Biochemist: The target is a TOBE domain-containing protein from Sphingomonadaceae, possibly just one domain of it, with this sequence: MIEEADADGVTVRLPDGHAVRASVAGAAGATVTLGVRPEHLVPDAAGPFAGPVELFERLGPLSFAHLGARGAIGTVVAQLPGDRRVTLGETLAFGIAPDRVHLFGSDGRALPRLPA

The starting binder is an antibody Fv: VH: DVQLQESGPSLVKPSQTLSLTCSVTGDSITSGFWSWIRKFPGNRLEYMGYVDGSGNTFYNPSLKSRISITRDTSKNQYYLDLNSVTTEDTATYYCANERDGYWGQGTLVTVSA VL: DIVLTQSPATLSVTPGNSVSLSCRASQSIDAFLHWYQQKSHESPRLLIKYVYDRLSGIPSRFRGRGRGTRFRLSINSVETEDFGMYFCQQRYTLNPTFGGGTKLEIK

Backbone model:
């Protein structure tokens, strides 16, 4: 749900209580679906996307960690370097730049992006 | 409310090991990320590393040969050991949970002969 | 390591006026820049994550902007409680680094 909106974007409250900033136009109180691409998540112990690794896929030069389910956004998938070692059940945390966050309204349409 | 408090000696001699304790109340260290950060005289901040809720660690590469961050979940404490200190390690040391925004008050450690 | 250069080192301002603090990265850090405030005898306080995300309880007079290598923290209508040190921090790499700080002081 969008908690706050201003001229630079919106703040979205995740089901676990952490917040994500998105560079889109929107209204406080709106229920939205959040979309992020795995390659745009950056490891960050202070980041809002965190959970235990439930699945880990090594695909040559790239690896993918699947973090536990999160409310309306489902399982978070993050891309990692292929040589990164990860133990199943390990907690990882990630951040993302606000202009890489996509929000979709209840009608399934993407919210308009704000200029950089 | 979550509180973090650093404890340990305020004076350490060169070549010894600097050892600090962070006591955590109001939350369990078995989840999240638990960091050490230091501030040198002259206001330069340096991230030292963390231990996570599963016991995995990250260390600043510049410290990796000298640093150890450990924990005792039964006491809800985590620890900093910095080996072979010099006067350049004189700083205020903070423990922190950066994801949730909690910092200790800091403890000044002076390294002096 | 990514070097963050903050300028000016000291900024003197009369309460009620507005200021802008600069942070420049030695290479692109996208938008993975955070701003901290530290007042005398206090622990650092996180103000803004990821350039734009003000934390709960942080006044709207604090605004961040930037991308890539150049970032600014603006404080509109500075209040007396705002004086102190301001640090930028990058978290784009696994080893976070801080800028050298800007001291905001009363003119």
């Amino acid at each position: 749900m969008i908690e706050e909106a201003d001229a630079d974007g919106v703040t979205v409250r995740l089901p676990d209580g952490h917040a994500v900033r998105a560079s889109v136009a929107g209204a406080a109180g709106a229920t939205v679906t959040l979309g992020v691409r795995p390659e745009h998540l950056v490891p960050d112990a202070a980041g809002p996307f965190a959970g235990p690794v439930e699945l880990f896929e090594r695909l040559g030069p790239l690896s993918f960690a699947h973090l536990g389910a999160r409310g309306a956004i489902g399982t978070v998938v993050a891309q990692l370097p292929g040589d990164r070692r990860v133990t199943l059940g390990e907690t990882l945390a990630f951040g993302i730049a606000p202009d890489r966050v996509h929000l979709f309204g209840s009608d399934g349409r993407a919210l308009p992006r704000l200029p950089a | 409310d979550v509180q973090l408090q650093e404890s340990g000696p305020s004076l350490v001699k060169p070549s010894q090991t600097l050892s600090l304790t962070c006591s955590v109340t109001g939350d369990s260290i078995t989840s999240g990320f638990w960091s050490w950060i230091r501030k040198f005289p002259g206001n330069r901040l340096e991230y030292m590393g963390y231990v996570d809720g599963s016991g995995n660690t990250f260390y600043n590469p510049s410290l990796k040969s000298r640093i150890s961050i450990t924990r005792d979940t039964s006491k809800n404490q985590y620890y900093l050991d910095l080996n072979s200190v010099t006067t350049e390690d004189t700083a205020t040391y903070y423990c922190a949970n950066e994801r949730d925004g909690y910092w200790g008050q800091g403890t000044l450690v002076t390294v002096s002969a | 390591d990514i070097v963050l250069t903050q300028s000016p080192a000291t900024l003197s301002v009369t309460p009620g006026n507005s200021v802008s603090l600069s942070c420049r990265a030695s290479q692109s850090i996208d938008a993975f820049l955070h701003w901290y405030q530290q007042k005398s005898h206090e622990s650092p306080r996180l103000l803004i994550k990821y350039v734009y995300d003000r934390l709960s309880g942080i006044p709207s007079r604090f605004r961040g902007r930037g991308r890539g290598t150049r970032f600014r923290l603006s404080i509109n209508s500075v209040e007396t409680e705002d004086f102190g040190m301001y640090f930028c921090q990058q978290r784009y790499t696994l080893n976070p680094t801080f800028g050298g700080g800007t001291k905001l002081e009363i003119k």

Where do they meet?

Structural biologist: The site includes a target loop running from Val42 to Pro48, a strand from Glu90 to Ile96, and the adjoining Ala97, Pro98 and Asp99. Nearby strands contribute Glu4, His18 and Arg21. Binder residues carry HC for heavy chain or LC for light chain, and all others belong to the target. Numbering is sequential along each chain. The structures and binding effects are all computed predictions, with no experimental measurements behind them.

Biochemist: Each candidate is compared with the parent, the best design so far. What does HC F33V do, in CDR-H1?

Structural biologist: Predicted affinity decreases. In the parent, HC Phe33 rests against Ala45, Thr91, Leu92 and Ala93. Valine is also hydrophobic but probably too short to span the loop and strand. That is an inference, since the candidate has no reliable pose.

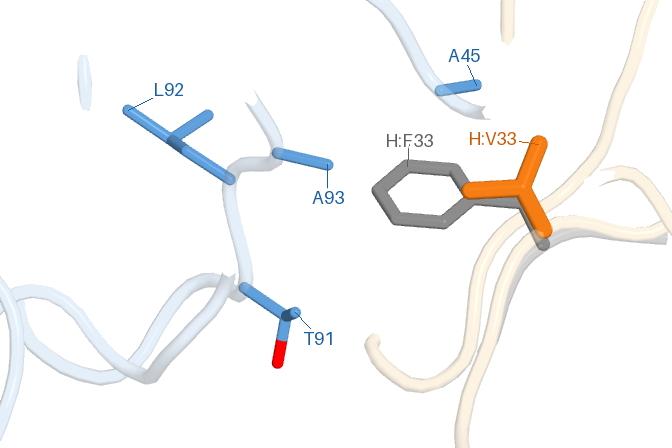
HC F33V laid onto the parent's pose near Ala45 and Thr91 to Ala93, with the old side chain gray, the new one orange and target residues blue. In every panel, a dashed line is a polar contact in that particular model; only those that persist from model to model count as bonds in the text.

Biochemist: And LC D30K/F32T, in CDR-L1?

Structural biologist: The pair is predicted to destabilize the complex greatly, and its placement is uncertain. LC Asp30 lies near the like-charged Asp99, so lysine looks reasonable there. But LC Phe32 covers Val42, Gly95, Ile96 and Ala97, which a small, polar threonine could hardly do. I suspect the missing ring, though the swaps aren't separated.

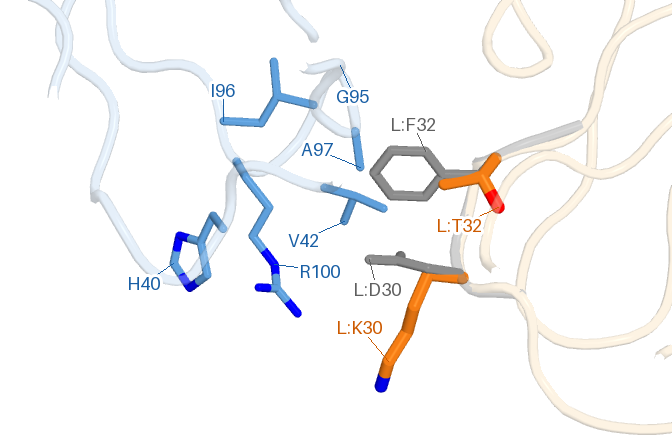
LC D30K/F32T laid onto the parent's pose, with Val42, Gly95 to Ala97 and Arg100.

Biochemist: What about HC R99N, in CDR-H3?

Structural biologist: It lowers predicted affinity. HC Arg99 packs against His18 and Ala46, and hydrogen-bonds to His18 and the backbone of Gly47 and Pro48. Asparagine would remove a like charge near Arg70, but presumably lacks the reach for those bonds. No trustworthy pose emerges to check that.

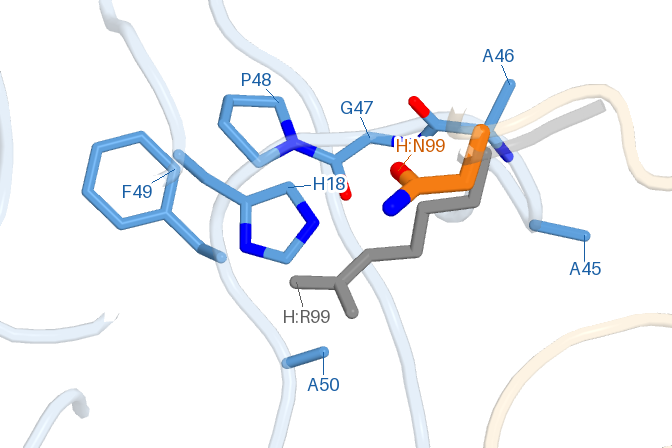
HC R99N laid onto the parent's pose beside His18 and Ala46 to Pro48.

Biochemist: How does LC Y50Q fare, in CDR-L2?

Structural biologist: It is predicted to destabilize the complex. LC Tyr50 hydrogen-bonds to Asp44 and lies against Pro48 and Gly95. Glutamine can donate a hydrogen bond too, but has no flat ring to lay over proline and glycine. That may be the cost, although its own contacts are unresolved.

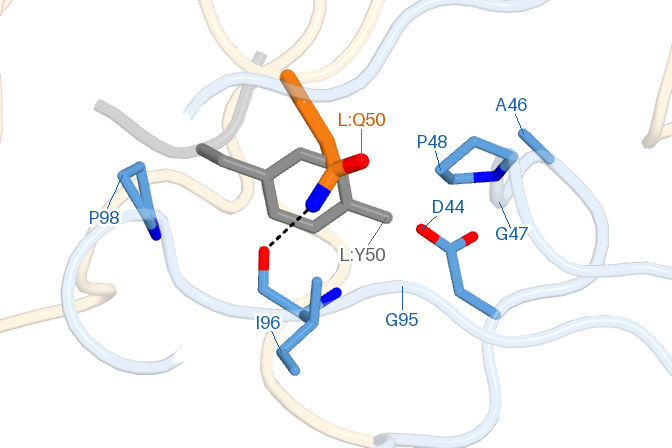
LC Y50Q with Asp44, Pro48 and Gly95.

Biochemist: Take HC E98D/R99N with LC L94I.

Structural biologist: Predicted affinity decreases sharply, with no dependable pose. In the parent, HC Glu98 only grazes Ala46, and LC Leu94, in CDR-L3, touches Pro43. Losing the bonds of HC Arg99 probably contributes, as that swap is unfavorable alone. The other swaps are conservative, but may add to the loss.

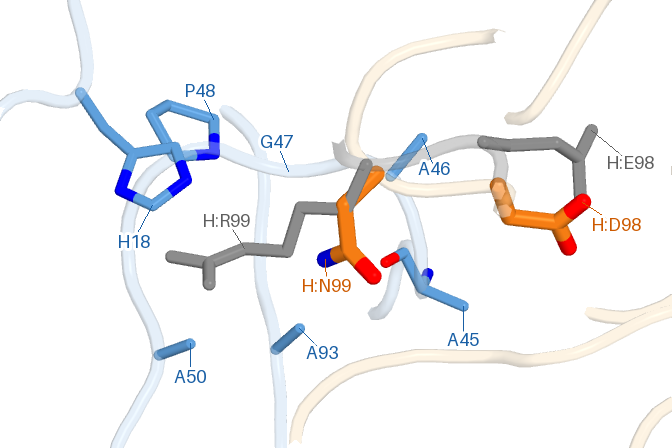
HC E98D/R99N laid onto the parent's pose near His18 and Ala45 to Pro48.

Biochemist: What happens with HC E98R and LC D30W?

Structural biologist: Together they reduce predicted affinity. Neither original side chain makes much contact, so lost interactions don't explain it. The larger replacements might crowd their surroundings, but the pose is too uncertain to tell.

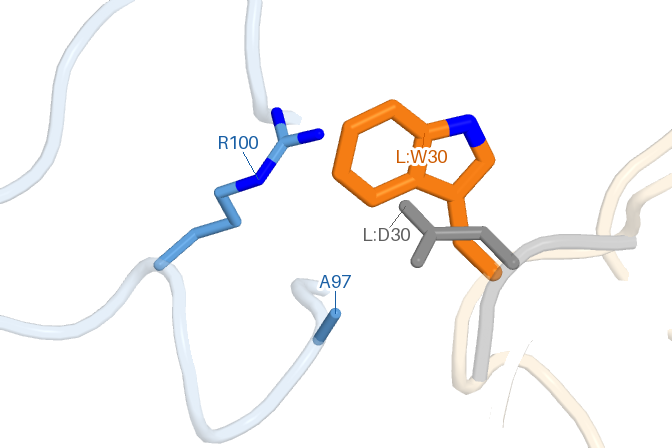
LC D30W laid onto the parent's pose near Ala97 and Arg100.

Biochemist: And HC N56D with LC A31T?

Structural biologist: The complex is predicted to be less stable. HC Asn56, in CDR-H2, touches Glu90, so aspartate would put one acid beside another. LC Ala31 fits against Ala97 and Pro98, where branched threonine may be too bulky. Either could matter, and there is no firm pose to decide.

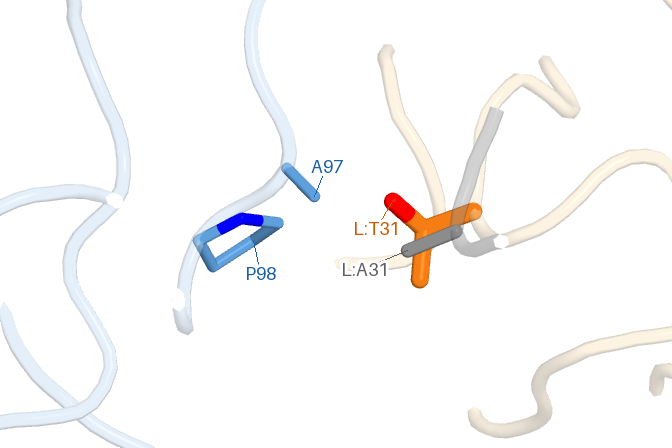
LC A31T beside Ala97 and Pro98.

Biochemist: What comes of LC Y50H/R91Q?

Structural biologist: Predicted affinity is essentially unchanged, so the parent stays. LC His50 keeps the hydrogen bond to Asp44 and packs against Ala46 instead of Pro48 and Gly95. In CDR-L3, LC Arg91 packs against Asp44 and Ala46 and forms a salt bridge with Asp44, whereas glutamine merely brushes that loop. HC Tyr50 also leaves Ala45. New contacts may compensate: LC Asp30 meets Ala97, and LC Asp53 bonds to the Ala19 backbone.

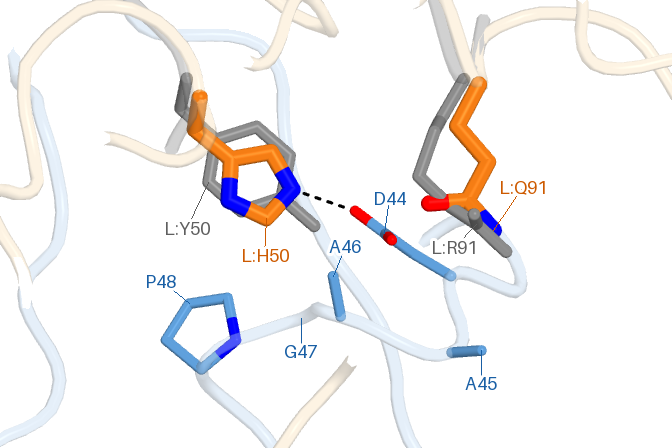
LC Y50H/R91Q near Asp44 to Pro48, with the parent laid onto the new pose.

Biochemist: How about LC Y52L/L94E?

Structural biologist: Predicted affinity increases, and this becomes the parent. At LC position 52, in CDR-L2, tyrosine's contacts with Asp8 and Arg21 give way to leucine's with Pro98, a reasonable nonpolar match. LC Glu94 gives up Pro43 and finds no consistent partner. Elsewhere, HC Arg99 adds packing against Gly47 and LC Asp30 no longer sits close to Asp99, while HC Asn56 loses Glu90 and LC Lys49 loses its bond to the Ala46 backbone. Neither swap can take the credit alone.

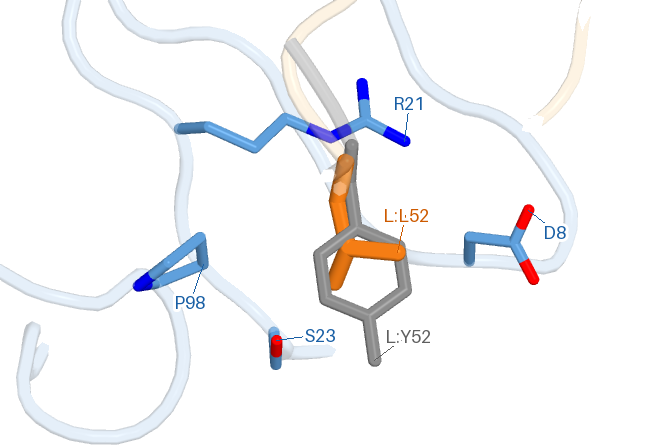
LC Y52L with Asp8, Arg21 and Pro98.

Biochemist: What does HC S54F with LC F32R do?

Structural biologist: A large destabilization is predicted, without a credible pose. Arginine would bring a charge onto the nonpolar patch of Val42, Gly95 and Ile96 that LC Phe32 covers. HC Ser54, in CDR-H2, only skims Gly89 to Thr91, and phenylalanine might not fit there. Both are plausible causes.

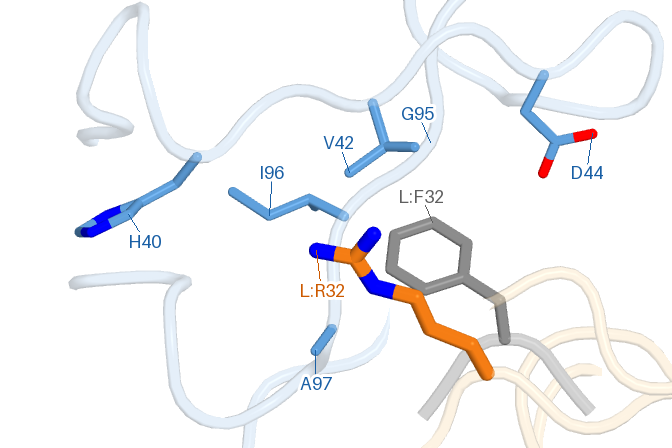
LC F32R with Val42, Asp44, Gly95 and Ile96.

Biochemist: And LC D53L, in CDR-L2?

Structural biologist: Predicted affinity increases greatly, and the swap is carried forward. LC Asp53 touches Arg21, while leucine packs against Thr11, Ala19 and Arg21. An acid might seem the natural partner for arginine, but the parent shows no salt bridge there. Threonine's methyl group, alanine and arginine's aliphatic stem offer a nonpolar surface that leucine probably covers better. LC Lys49 also regains its bond to Ala46, though HC Phe33 slips off Leu92.

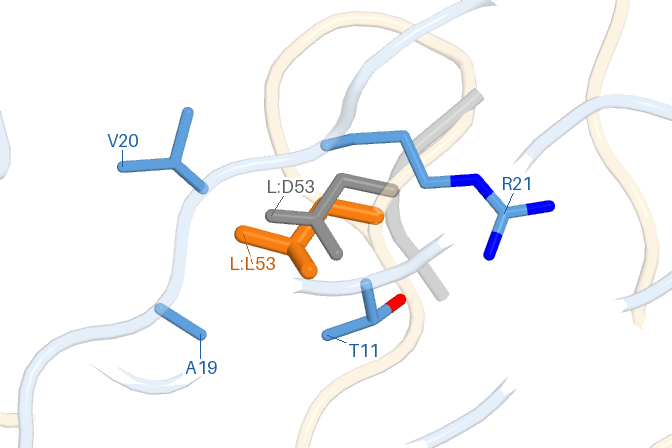
LC D53L with Thr11, Ala19, Val20 and Arg21.

Biochemist: What about LC R91D?

Structural biologist: It is predicted to destabilize the complex severely. The parent's salt bridge to Asp44 and packing against Ala46 are at stake, and no clear pose remains. Since neutral glutamine is tolerated alongside LC His50, I suspect repulsion from Asp44 matters beyond simply losing the bridge.

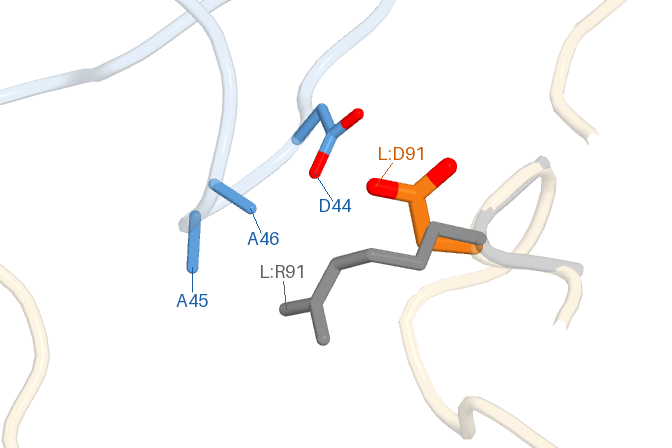
LC R91D laid onto the parent's pose beside Asp44, Ala45 and Ala46.

Biochemist: Consider HC E98L/R99Q with LC L52Y.

Structural biologist: Here predicted affinity decreases. HC Gln99 still packs against His18 and Ala46 and bonds to the Gly47 backbone, but lacks arginine's hydrogen bonds to His18 and Pro48. HC Leu98 hardly touches Ala46, like the glutamate it replaces. LC Tyr52 adds Asp8 to the Arg21 and Pro98 contacts that leucine makes in this parent, and HC Phe33 recovers Leu92. The missing hydrogen bonds are a likely cause, though the return to tyrosine may contribute.

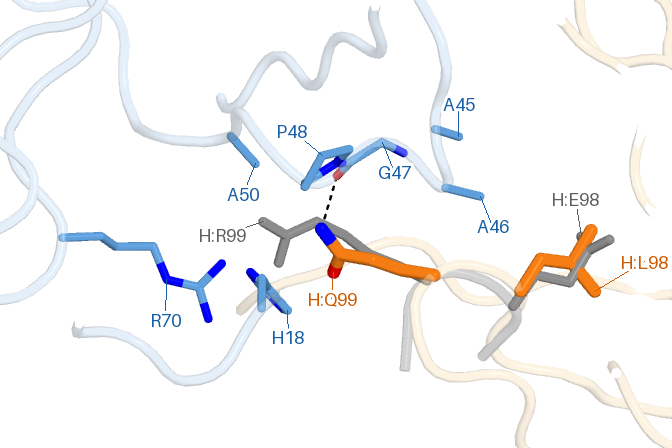
HC E98L/R99Q with His18, Ala46 to Pro48 and Arg70.

Biochemist: And HC E98L with LC Y50F?

Structural biologist: Predicted affinity holds about level, and neither swap is kept. HC Leu98 remains marginal. LC Phe50 loses the hydrogen bond to Asp44, but keeps the parent's packing against Pro48, Gly95 and Pro98 and adds Ile96. HC Arg99 gains a salt bridge with Asp16, while HC Asp52 comes near the like-charged Glu90. Taken with histidine and glutamine at LC position 50, this suggests the ring matters more than the hydroxyl.

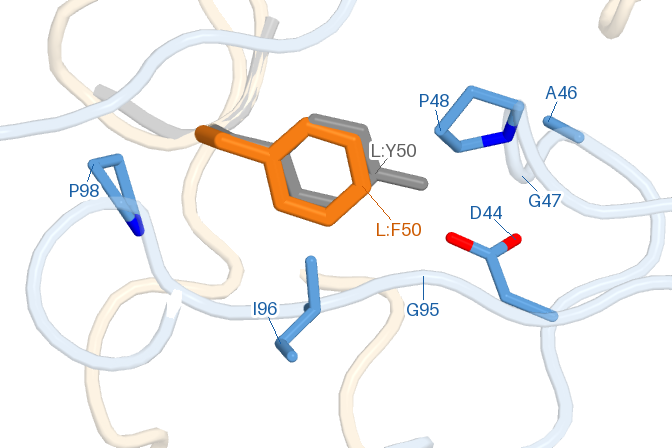
LC Y50F with Asp44, Pro48, Gly95, Ile96 and Pro98.

Biochemist: What follows from HC D52S/F58L with LC D30S?

Structural biologist: The combination is predicted to stabilize the complex and becomes the parent. The swapped residues' own contacts don't explain it. Before and after, HC position 52 just grazes Thr91, LC position 30 just grazes Ala97, and HC position 58 has no lasting contact. The gains are nearby: HC Phe33 regains Leu92, and HC Ser54 packs against Glu90 and hydrogen-bonds to the Thr91 backbone. Removing acids near Glu90 and Asp99 may let the loops settle closer.

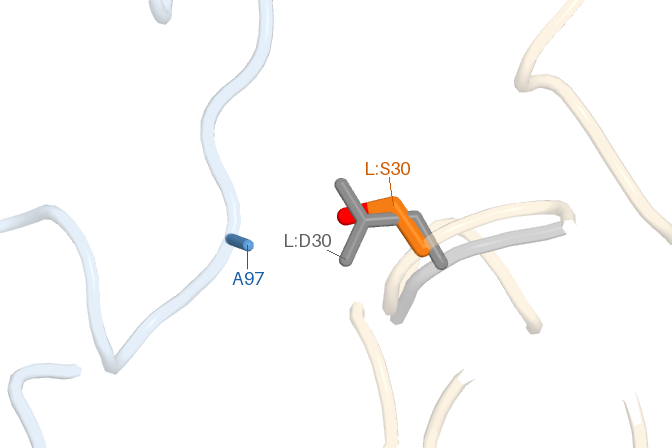
LC D30S beside Ala97.

Biochemist: How does HC R99V with LC R91M fare?

Structural biologist: Predicted affinity falls steeply, and the pose is unreliable. Valine's side chain cannot make the bonds from HC Arg99 to the Gly47 and Pro48 backbone, and methionine cannot replace the salt bridge from LC Arg91 to Asp44. That loop probably loses polar partners from both chains at once.

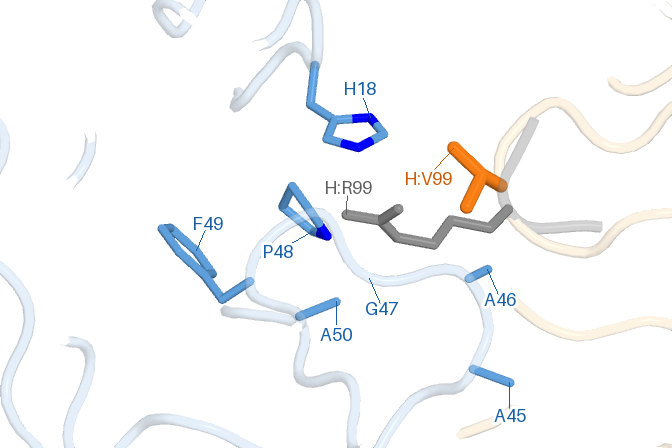
HC R99V laid onto the parent's pose near His18 and Ala46 to Pro48.

Biochemist: Which design comes out best overall?

Structural biologist: The one carrying HC D52S/F58L and LC D30S/Y52L/D53L/L94E: VH: DVQLQESGPSLVKPSQTLSLTCSVTGDSITSGFWSWIRKFPGNRLEYMGYVSGSGNTLYNPSLKSRISITRDTSKNQYYLDLNSVTTEDTATYYCANERDGYWGQGTLVTVSA VL: DIVLTQSPATLSVTPGNSVSLSCRASQSISAFLHWYQQKSHESPRLLIKYVLLRLSGIPSRFRGRGRGTRFRLSINSVETEDFGMYFCQQRYTENPTFGGGTKLEIK

Its predicted affinity is far above the starting design's, and its modelled interface is confident. In this model, LC Glu94 also packs against Pro43 and forms a salt bridge with Arg84.

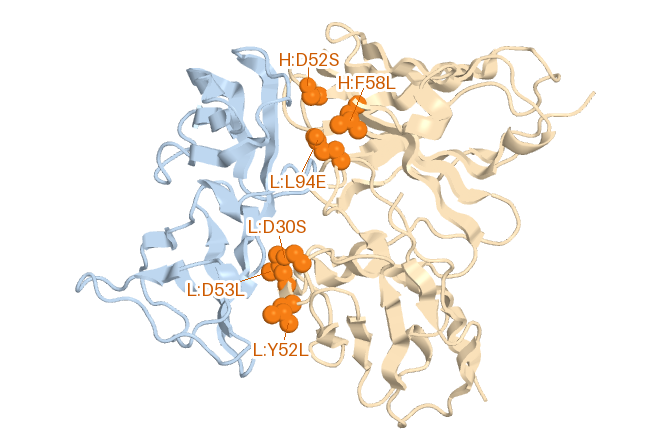
The whole final complex, with the target pale blue, the binder pale orange and side chains that differ from the start as orange spheres.

Biochemist: So what does this target want from a binder?

Structural biologist: The predictions favor aromatic rings over its nonpolar patches: HC Phe33 on Ala45 and Thr91 to Ala93, LC Phe32 on Val42, Gly95 and Ile96, and a ring at LC position 50 beside Asp44 and Pro48. They favor a long hydrogen-bond donor, HC Arg99, for the Gly47 and Pro48 backbone, and arginine at LC position 91 facing Asp44, though glutamine is tolerated with LC His50. Leucine at LC position 53, over Thr11, Ala19 and Arg21, is the clearest single gain.

LC Leu52, LC Glu94 and serines at HC position 52 and LC position 30 are favored only as parts of combinations. LC Arg54, Arg63 and Arg67 pair with target acids at the rim, but go untested. The predictions argue against shrinking the aromatic anchors, shortening HC Arg99 or placing an acid opposite Asp44, and more tentatively against acids near Glu90 or added bulk beside Ala97.